The target was the bacterial enzyme guanyl-specific ribonuclease Sa3. Its binding site lay in surface loops, chiefly the stretch from Pro25 to Phe35, and the binder was a nanobody. All structures and binding outcomes described here were computed, and none was measured.

Target sequence: MGTVRESRLPVEARRTLVLIDKGGPFPYAKDGVVFGNFEGHLPKHRRGYYHEYTVSTPGSHDRGARRMVTGQGGEIYYTDDHYNSFRAVLR

Starting nanobody: QVQLVESGGGLVQAGASLRLSCAASGSISSKDIVAMGWYRQAPGKQRELVAAINSFGGPTNYADSVKGRFTISRDRAKNMVYLQMNSLKPEDTAVYYCNFALSRRSSDTESWGQGTQVTVSS

This is the structural model for those sequences.
């Protein structure tokens, strides 16, 4: 799995991290829901270990393809292709 | 396809309370619902999330402008979601929409209602 430094994330992704650290408020009803990891792209854990958050795509009328996923161990993953691939975020 | 029907809107004076309800019609498994929420849209403004509740025990999400005044709740058995709105202000005037967010394995399509008008006069 590739990595990305937090400072190299899009500004919208960094804003989402700020909201995650604060505990919200979030712009979408799906923000903070359990991420199931059904495709197994992330390390395997019990259901409820991962939570997902929307990263805004400029000019998009919907949630777009960008997501942040957090794990209970403090892991952060970023996808810009609607869960098809992830990069681990280095803070 | 699931149809959502909002009810409980109306014209009230500032300081009043309203309780919005949202009912699902059609066939939907409660296991497919990952979140339920209320959004609102005032004329000329973007739709904004007001409150959301997570089906799997995540935190309840409220817009800052409604914290302490609005309470979201659900009835899991009936696939109902409610919004209790207390201490209403003129800036709460909007069309309120409910939303059932579904599991991405089950569907990528969110379900929305037609909206219910809430008008708060000063």
């Amino acid at each position: 799995m590739g990595t990305v430094r937090e400072s190299r994330l899009p500004v919208e992704a960094r804003r989402t991290l700020v909201l995650i650290d604060k505990g919200g408020p979030f712009p979408y009803a799906k923000d903070g829901v359990v991420f199931g990891n059904f495709e197994g792209h992330l390390p395997k854990h019990r259901r409820g270990y991962y939570h997902e958050y929307t990263v805004s795509t400029p000019g998009s009328h919907d949630r777009g393809a960008r997501r942040m996923v957090t794990g209970q161990g403090g892991e952060i993953y970023y996808t810009d292709d609607h869960y098809n691939s992830f990069r681990a975020v280095l803070r | 396809q699931v149809q959502l029907v909002e009810s409980g809107g109306g014209l009230v004076q500032a300081g009043a309370s309203l309780r919005l309800s949202c009912a699902a019609s059609g066939s939907i498994s409660s296991k497919d619902i990952v979140a339920m929420g209320w959004y609102r849209q005032a004329p000329g403004k973007q739709r904004e999330l007001v409150a959301a509740i997570n089906s799997f025990g995540g935190p309840t999400n409220y817009a800052d402008s409604v914290k302490g005044r609005f309470t979201i709740s659900r009835d899991r058995a009936k696939n109902m979601v409610y919004l209790q709105m207390n201490s209403l202000k003129p800036e709460d005037t909007a069309v309120y929409y409910c939303n059932f967010a579904l599991s991405r394995r089950s569907s990528d399509t969110e379900s929305w209602g037609q909206g219910t008008q809430v008008t708060v006069s000063s």

Residues were numbered sequentially along each chain, without an antibody numbering scheme. In the starting model, the binder's Ala35, Tyr39, Leu49 and Ala52 surrounded target Ala29, while its Val34, Ala101 and Leu102 met target Lys30. The starting nanobody served as the best design so far until a mutant surpassed it.

## Mutant 1

With G37A, N61F and R105H, the binder was predicted to grip the target far more loosely than the starting design, and no reliable pose emerged. Binder Asn61, in CDR2, had hydrogen-bonded to the backbone of target Phe26, which a phenylalanine side chain cannot do. Binder Gly37 had grazed target Ala29, and binder Arg105 had rested on target Phe38, so any of the three changes could have contributed.

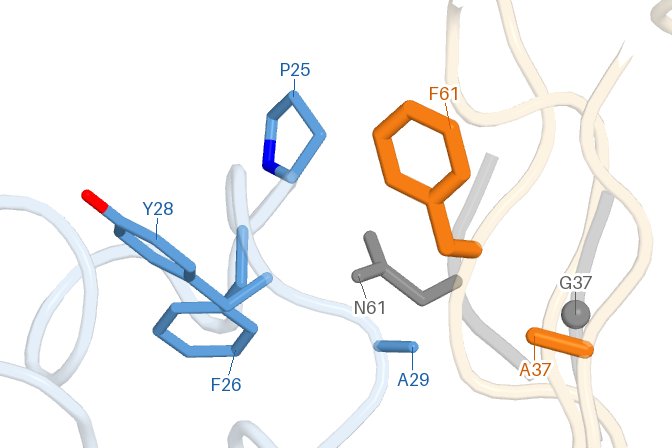
N61F and G37A near target Phe26 and Ala29, with old side chains gray, new ones orange and target residues blue. In every panel, a dashed line is a polar contact in that particular model; the text counts only contacts that most of the models share.

## Mutant 2

The binder carrying N54Y, F56L and R104M roughly matched the best design so far in predicted binding, and was not kept. It adopted a different pose. Binder residue 54 left target Val33 to pack against Leu19 and Pro25 to Pro27, hydrogen-bonding to the backbone of Pro25 and Phe26. Binder Leu56 lay against target Arg15, while Met104 lost the arginine's contacts with target Glu39 and Tyr83. Gains and losses apparently balanced.

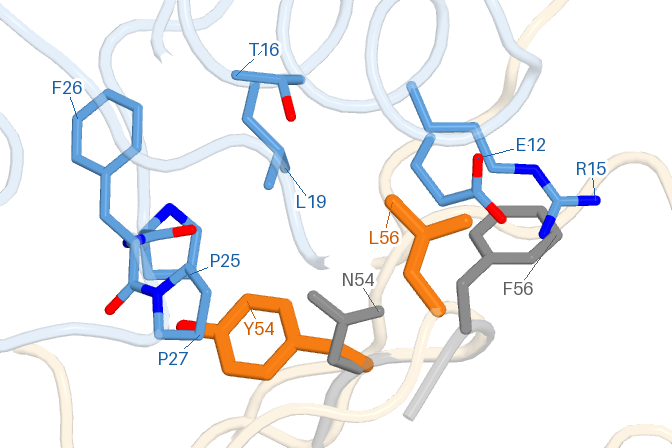
N54Y and F56L near target Arg15, Leu19 and Phe26, with the old binder laid onto the new pose.

## Mutant 3

The S107R and T109D mutant was computed to bind about as well as the best design so far, and was set aside. Neither CDR3 position had touched the target steadily. Binder Arg107 still did not, whereas Asp109 formed a salt bridge with target Lys30, a favorable pairing that brought no net gain here.

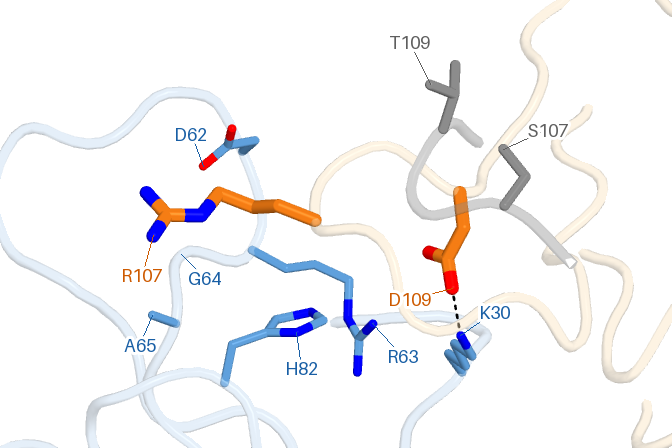
S107R and T109D near target Lys30, Arg63 and His82, with the old binder laid onto the new pose.

## Mutant 4

For R104P with E110W, predicted binding deteriorated greatly, leaving the pose uncertain. Binder Arg104 had formed a salt bridge with target Glu39 and packed against Tyr83, and binder Glu110 had lightly touched target Lys30. Proline may have constrained CDR3 unfavorably, or tryptophan may have been a poor substitute for an acid near that lysine.

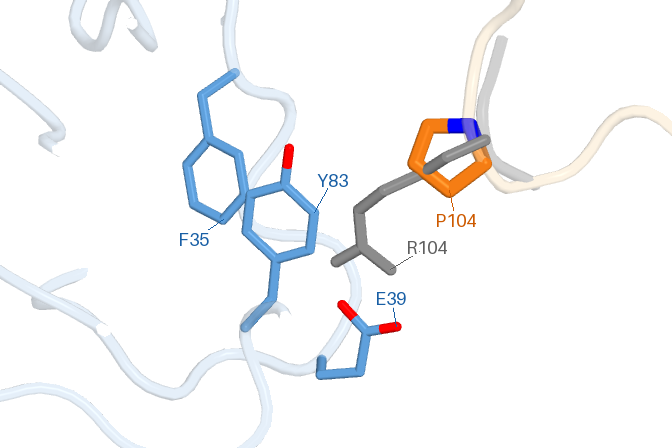
R104P near target Phe35, Glu39 and Tyr83, overlaid on the earlier pose.

## Mutant 5

Once N54R and A101V were made, the modelled grip was looser than that of the best design so far, with no dependable placement. Binder Asn54 had rested on target Val33, and binder Ala101 on target Lys30. Added positive charge near a lysine-bearing loop, or crowding by the branched valine, might explain the decline.

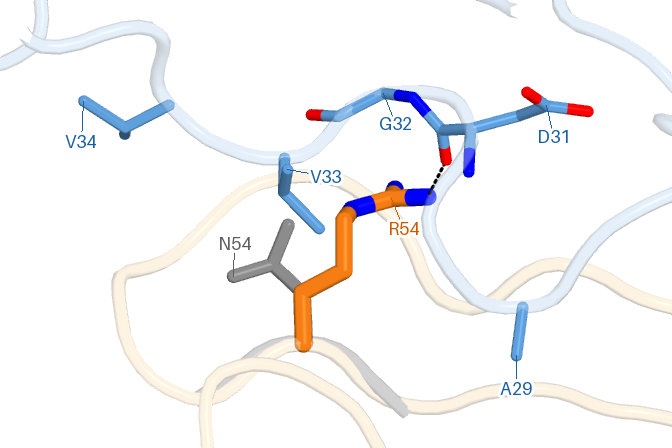
N54R near target Asp31, Gly32 and Val33.

## Mutant 6

Carrying G37V, N61H and R105N, the binder fell far short of the best design so far in predicted binding and could not be placed reliably. Valine added bulk where the binder's glycine had approached target Ala29. Histidine can donate a hydrogen bond, but perhaps not with the geometry binder Asn61 had offered target Phe26. The contribution of R105N could not be separated.

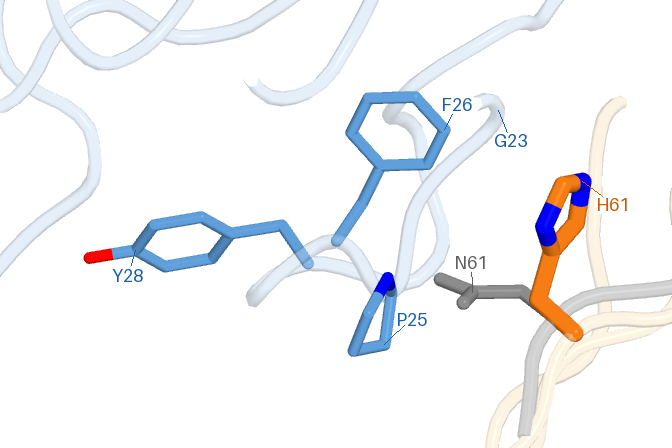
N61H near target Pro25, Phe26 and Tyr28, overlaid on the earlier pose.

## Mutant 7

The combination of A35L, G37S and N99L was predicted to be strongly detrimental and gave no trustworthy complex. All three original binder residues had touched target Ala29, Ala35 most substantially. Enlarging or reshaping them together probably left too little room for that alanine.

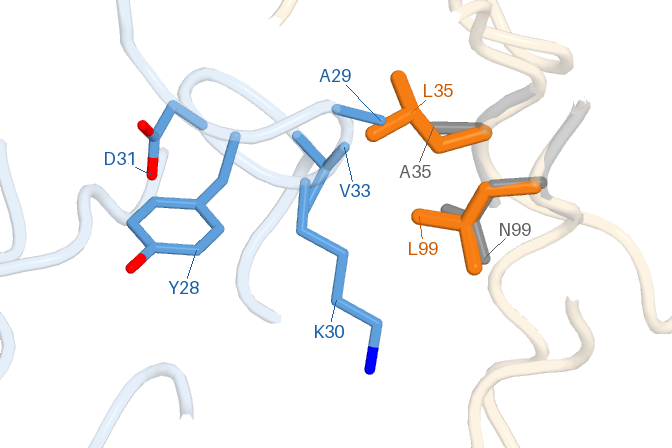
A35L and N99L around target Ala29, overlaid on the earlier pose.

## Mutant 8

For A35R with N54Y, expected binding worsened sharply, and the pose was unresolved. The binder's small Ala35, against target Ala29, became a long cation close to target Lys30. Because N54Y had been tolerated in mutant 2, suspicion fell on A35R, although that earlier mutant had a different pose and other changes.

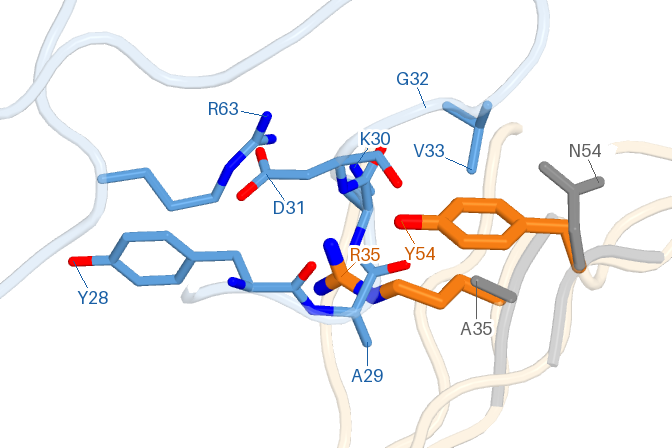
N54Y and A35R near target Ala29, Lys30 and Val33, overlaid on the earlier pose.

## Mutant 9

With N61Y and R105K in place, the predicted grip was much weaker than that of the best design so far, and no convincing pose was found. Lysine preserved the charge of binder Arg105, though not the flat guanidinium group suited to aromatics such as target Phe38. Tyrosine was probably too long to reproduce the hydrogen bond from binder Asn61 to target Phe26.

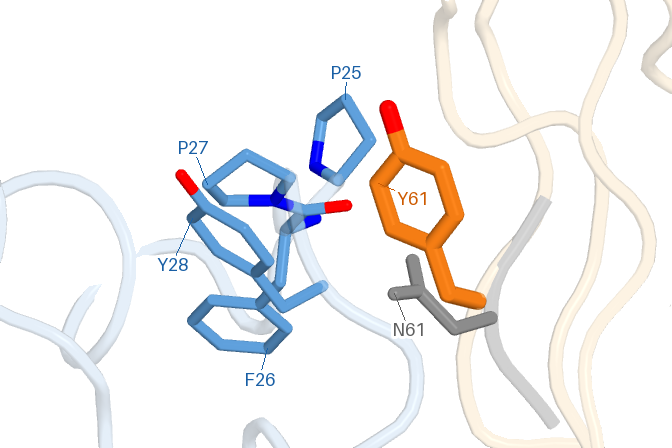
N61Y near target Pro25, Phe26 and Pro27, overlaid on the earlier pose.

## Mutant 10

The binder bearing A52V, N61R and R105G greatly underperformed the best design so far in the prediction, with its position left in doubt. The changes enlarged the binder's side chains against target Ala29 and Phe26 and removed the one against Phe38. Crowding and lost packing were both plausible causes.

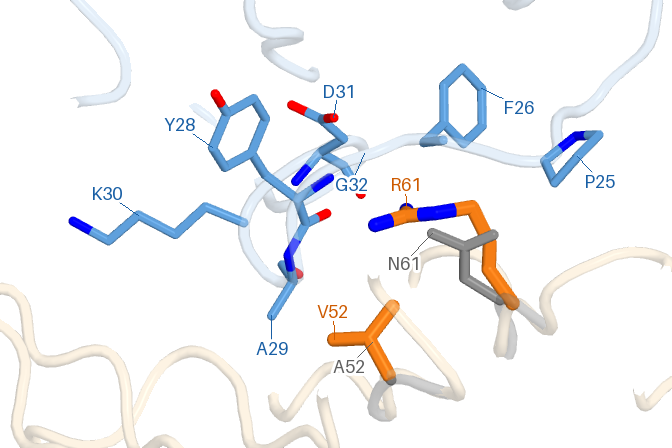
N61R and A52V near target Phe26 and Ala29, overlaid on the earlier pose.

## Mutant 11

The computed effect of N54V with R105P was a large loss, and no reliable interface remained to inspect. Valine might seem a natural partner for target Val33, but it lacks the amide of binder Asn54. Proline removed both the side chain that had met target Phe38 and a CDR3 backbone NH. Either change could have been responsible.

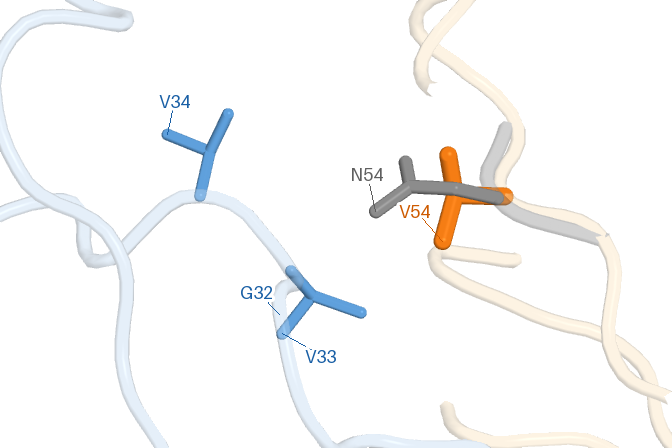
N54V near target Gly32, Val33 and Val34, overlaid on the earlier pose.

## Mutant 12

For A35M with A101D, predicted binding fell steeply, without a credible pose. The two binder alanines had packed against target Ala29 and Lys30, respectively. An aspartate beside a lysine can look attractive, but burying its charge may have cost more than any pairing returned, and methionine may have crowded target Ala29.

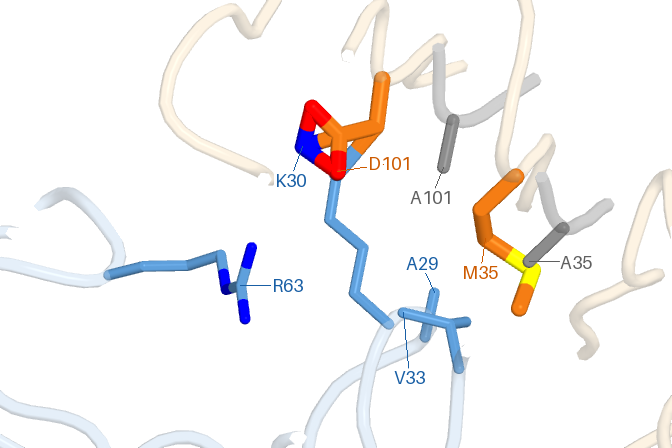
A35M and A101D near target Ala29, Lys30 and Arg63.

## Mutant 13

After N61D and R104Y, the binder was expected to hold the target far less tightly than the best design so far, and its placement was unreliable. Aspartate resembles asparagine in shape but cannot donate a hydrogen bond, which may have mattered at the backbone of target Phe26. Binder Tyr104 also lacked the charge that had paired with target Glu39.

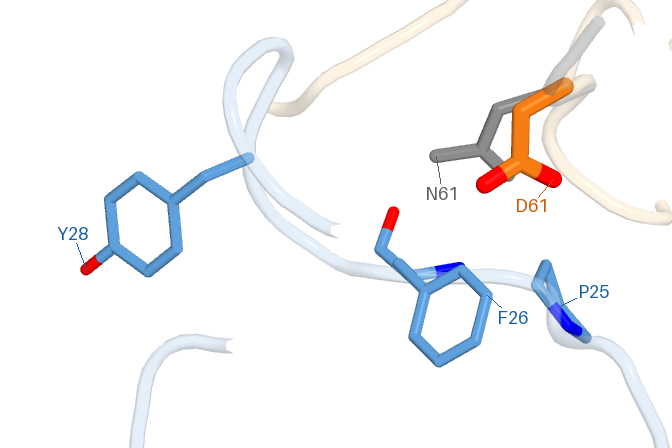
N61D near target Pro25, Phe26 and Tyr28, overlaid on the earlier pose.

## Mutant 14

With A35G, N61S and R105K, the binder trailed the best design so far by a wide predicted margin and had no well-defined pose. Glycine removed the binder methyl group that had touched target Ala29, and serine may have been too short to reach target Phe26. Smaller residues thus fared no better than larger ones, though R105K again clouded the comparison.

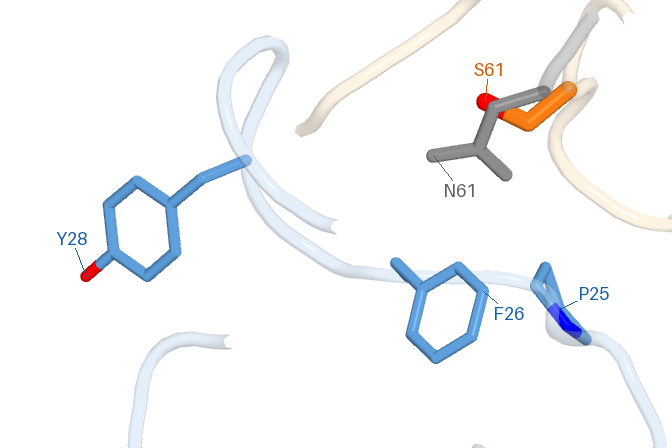
N61S near target Pro25, Phe26 and Tyr28, overlaid on the earlier pose.

## Mutant 15

The pairing of V34E and R104F was predicted to be detrimental, and the modelled pose was doubtful. Binder Val34, in CDR1, had packed against target Lys30, and glutamate may have suited that packing poorly despite its complementary charge. Binder Phe104 could not retain the salt bridge to target Glu39.

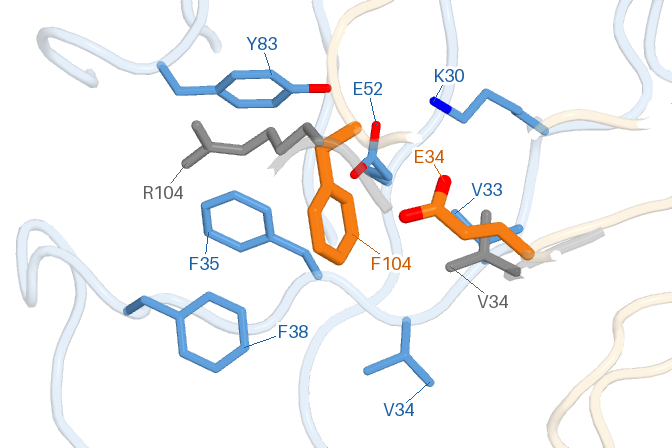
R104F and V34E near target Lys30, Phe35 and Tyr83.

## Mutant 16

For N54Q, L102M and S107R together, predicted binding improved greatly, and this mutant became the best design so far. Binder Gln54 kept the packing against target Val33 and added a hydrogen bond to the backbone of Gly32, plausibly because its amide reached one carbon farther. Binder Met102 only brushed target Lys30, where Leu102 had made a backbone hydrogen bond, and Arg107 lightly touched target His82.

The binder's unchanged Asp108 gained salt bridges to target Lys30 and Arg63, while also approaching the like-charged Glu52. The gain could not be assigned to any single change.

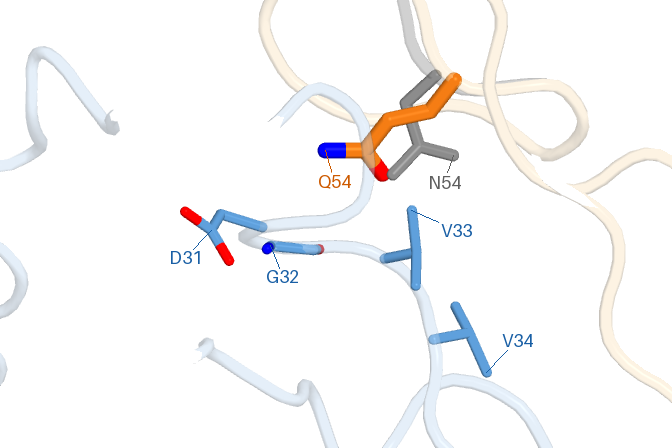
N54Q near target Gly32 and Val33.

## Mutant 17

Once P59I and T109D were added, the binder was predicted to grip more tightly than mutant 16, and both changes were carried forward. Binder residue 59 made no lasting target contact before or after. Binder Asp109, unlike the threonine, formed salt bridges with target Lys30 and Arg63, taking over from Asp108, which left target Glu52 but came near Asp62. Binder Arg104 also gained packing against target Phe35 and Tyr83.

Position 109 may have presented an acid to the basic pair more favorably. However, P59I was never tested alone, and T109D had brought no gain in mutant 3, suggesting that its value depended on context.

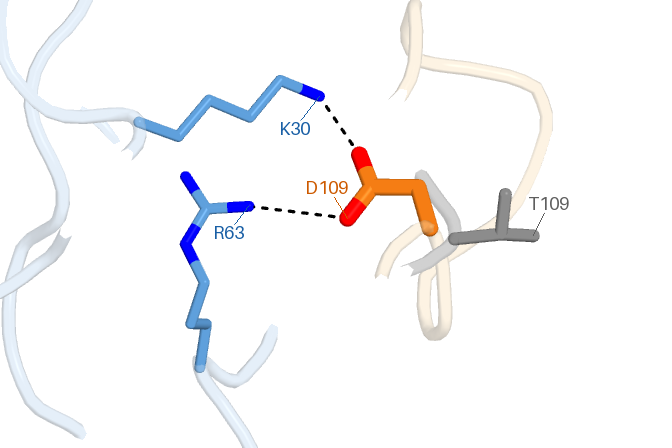
T109D with target Lys30 and Arg63.

## Mutant 18

The binder carrying F56L and R104G outperformed mutant 17 in predicted binding and replaced it as the best design so far. Binder residue 56 exchanged a slight contact with target Arg47 for one with target Val34. Binder Gly104 gave up the salt bridge to target Glu39 and the packing against Phe35 and Tyr83, merely grazing Lys30.

Meanwhile, binder Arg105 gained a backbone hydrogen bond to target His82, and binder Asp108 no longer sat near target Asp62. Glycine may have let CDR3 settle in a way that proline, methionine and aromatic residues did not, although F56L could have shared in the gain.

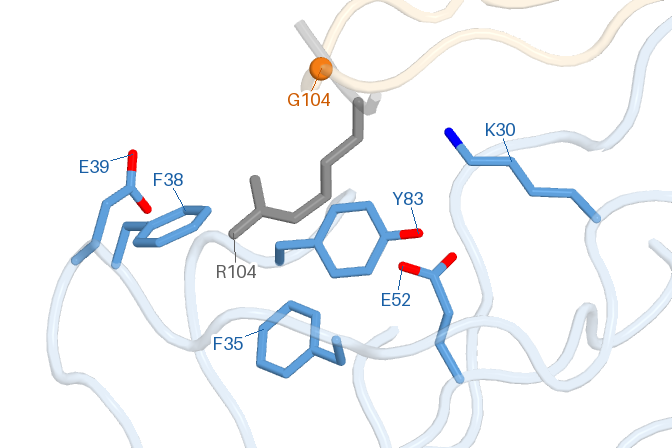
R104G near target Lys30, Phe35, Glu39 and Tyr83.

## Mutant 19

The addition of A35F and A52Q was computed to be strongly detrimental relative to mutant 18, and yielded no dependable pose. Binder Ala52 had packed against target Ala29, while binder Ala35 had lightly touched target Ala29, Lys30 and Val33. Both larger side chains probably intruded on space needed by the target loop, so neither was kept.

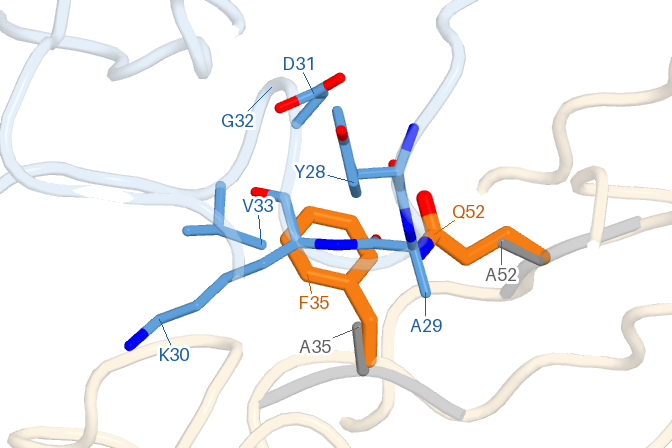
A35F and A52Q near target Ala29, Lys30 and Val33, overlaid on the earlier pose.

## The overall best design

Mutant 18 was the best overall, with a confidently modelled interface and far stronger predicted binding than the starting nanobody. It carried N54Q, F56L, P59I, L102M, R104G, S107R and T109D.

Final sequence: QVQLVESGGGLVQAGASLRLSCAASGSISSKDIVAMGWYRQAPGKQRELVAAIQSLGGITNYADSVKGRFTISRDRAKNMVYLQMNSLKPEDTAVYYCNFAMSGRSRDDESWGQGTQVTVSS

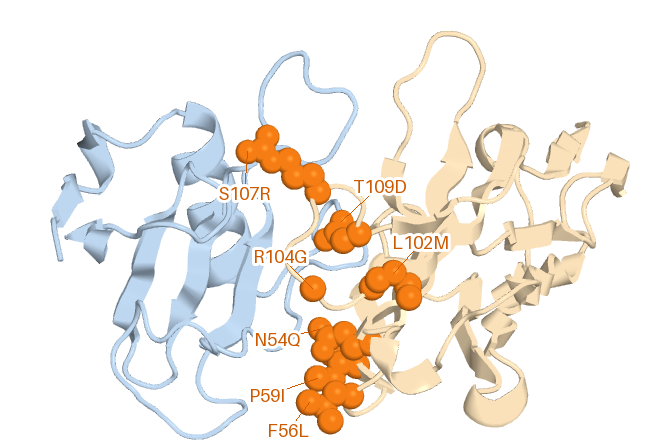
The whole final complex, with the target pale blue, the binder pale orange and the changed side chains as orange spheres.

## What the predictions favored

The predictions favored a close fit around target Ala29, formed by binder Tyr39, Leu49 and the small Ala35, Gly37 and Ala52. Hydrogen bonds to the target backbone held this loop, from binder Asn61 to Phe26, Tyr39 to Ala29, Gln54 to Gly32, and the backbone of Met102 to Lys30. Binder Asp64 rested on target Pro25.

Target Lys30 was best served by compact nonpolar packing from binder Val34 and Ala101, with acids placed farther along CDR3. There, binder Asp109 paired with target Lys30 and Arg63, and binder Glu110 with Arg63. Binder Arg105 and Arg107 engaged target His82, while glycine was accepted at position 104 and the salt bridge to target Glu39 was dispensable.

The predictions disfavored added bulk around target Ala29, acids at binder positions 34 and 101, and replacement of binder Ala35, Asn61 or Arg105. Since every mutant combined several changes, these preferences remained inferences from recurring patterns.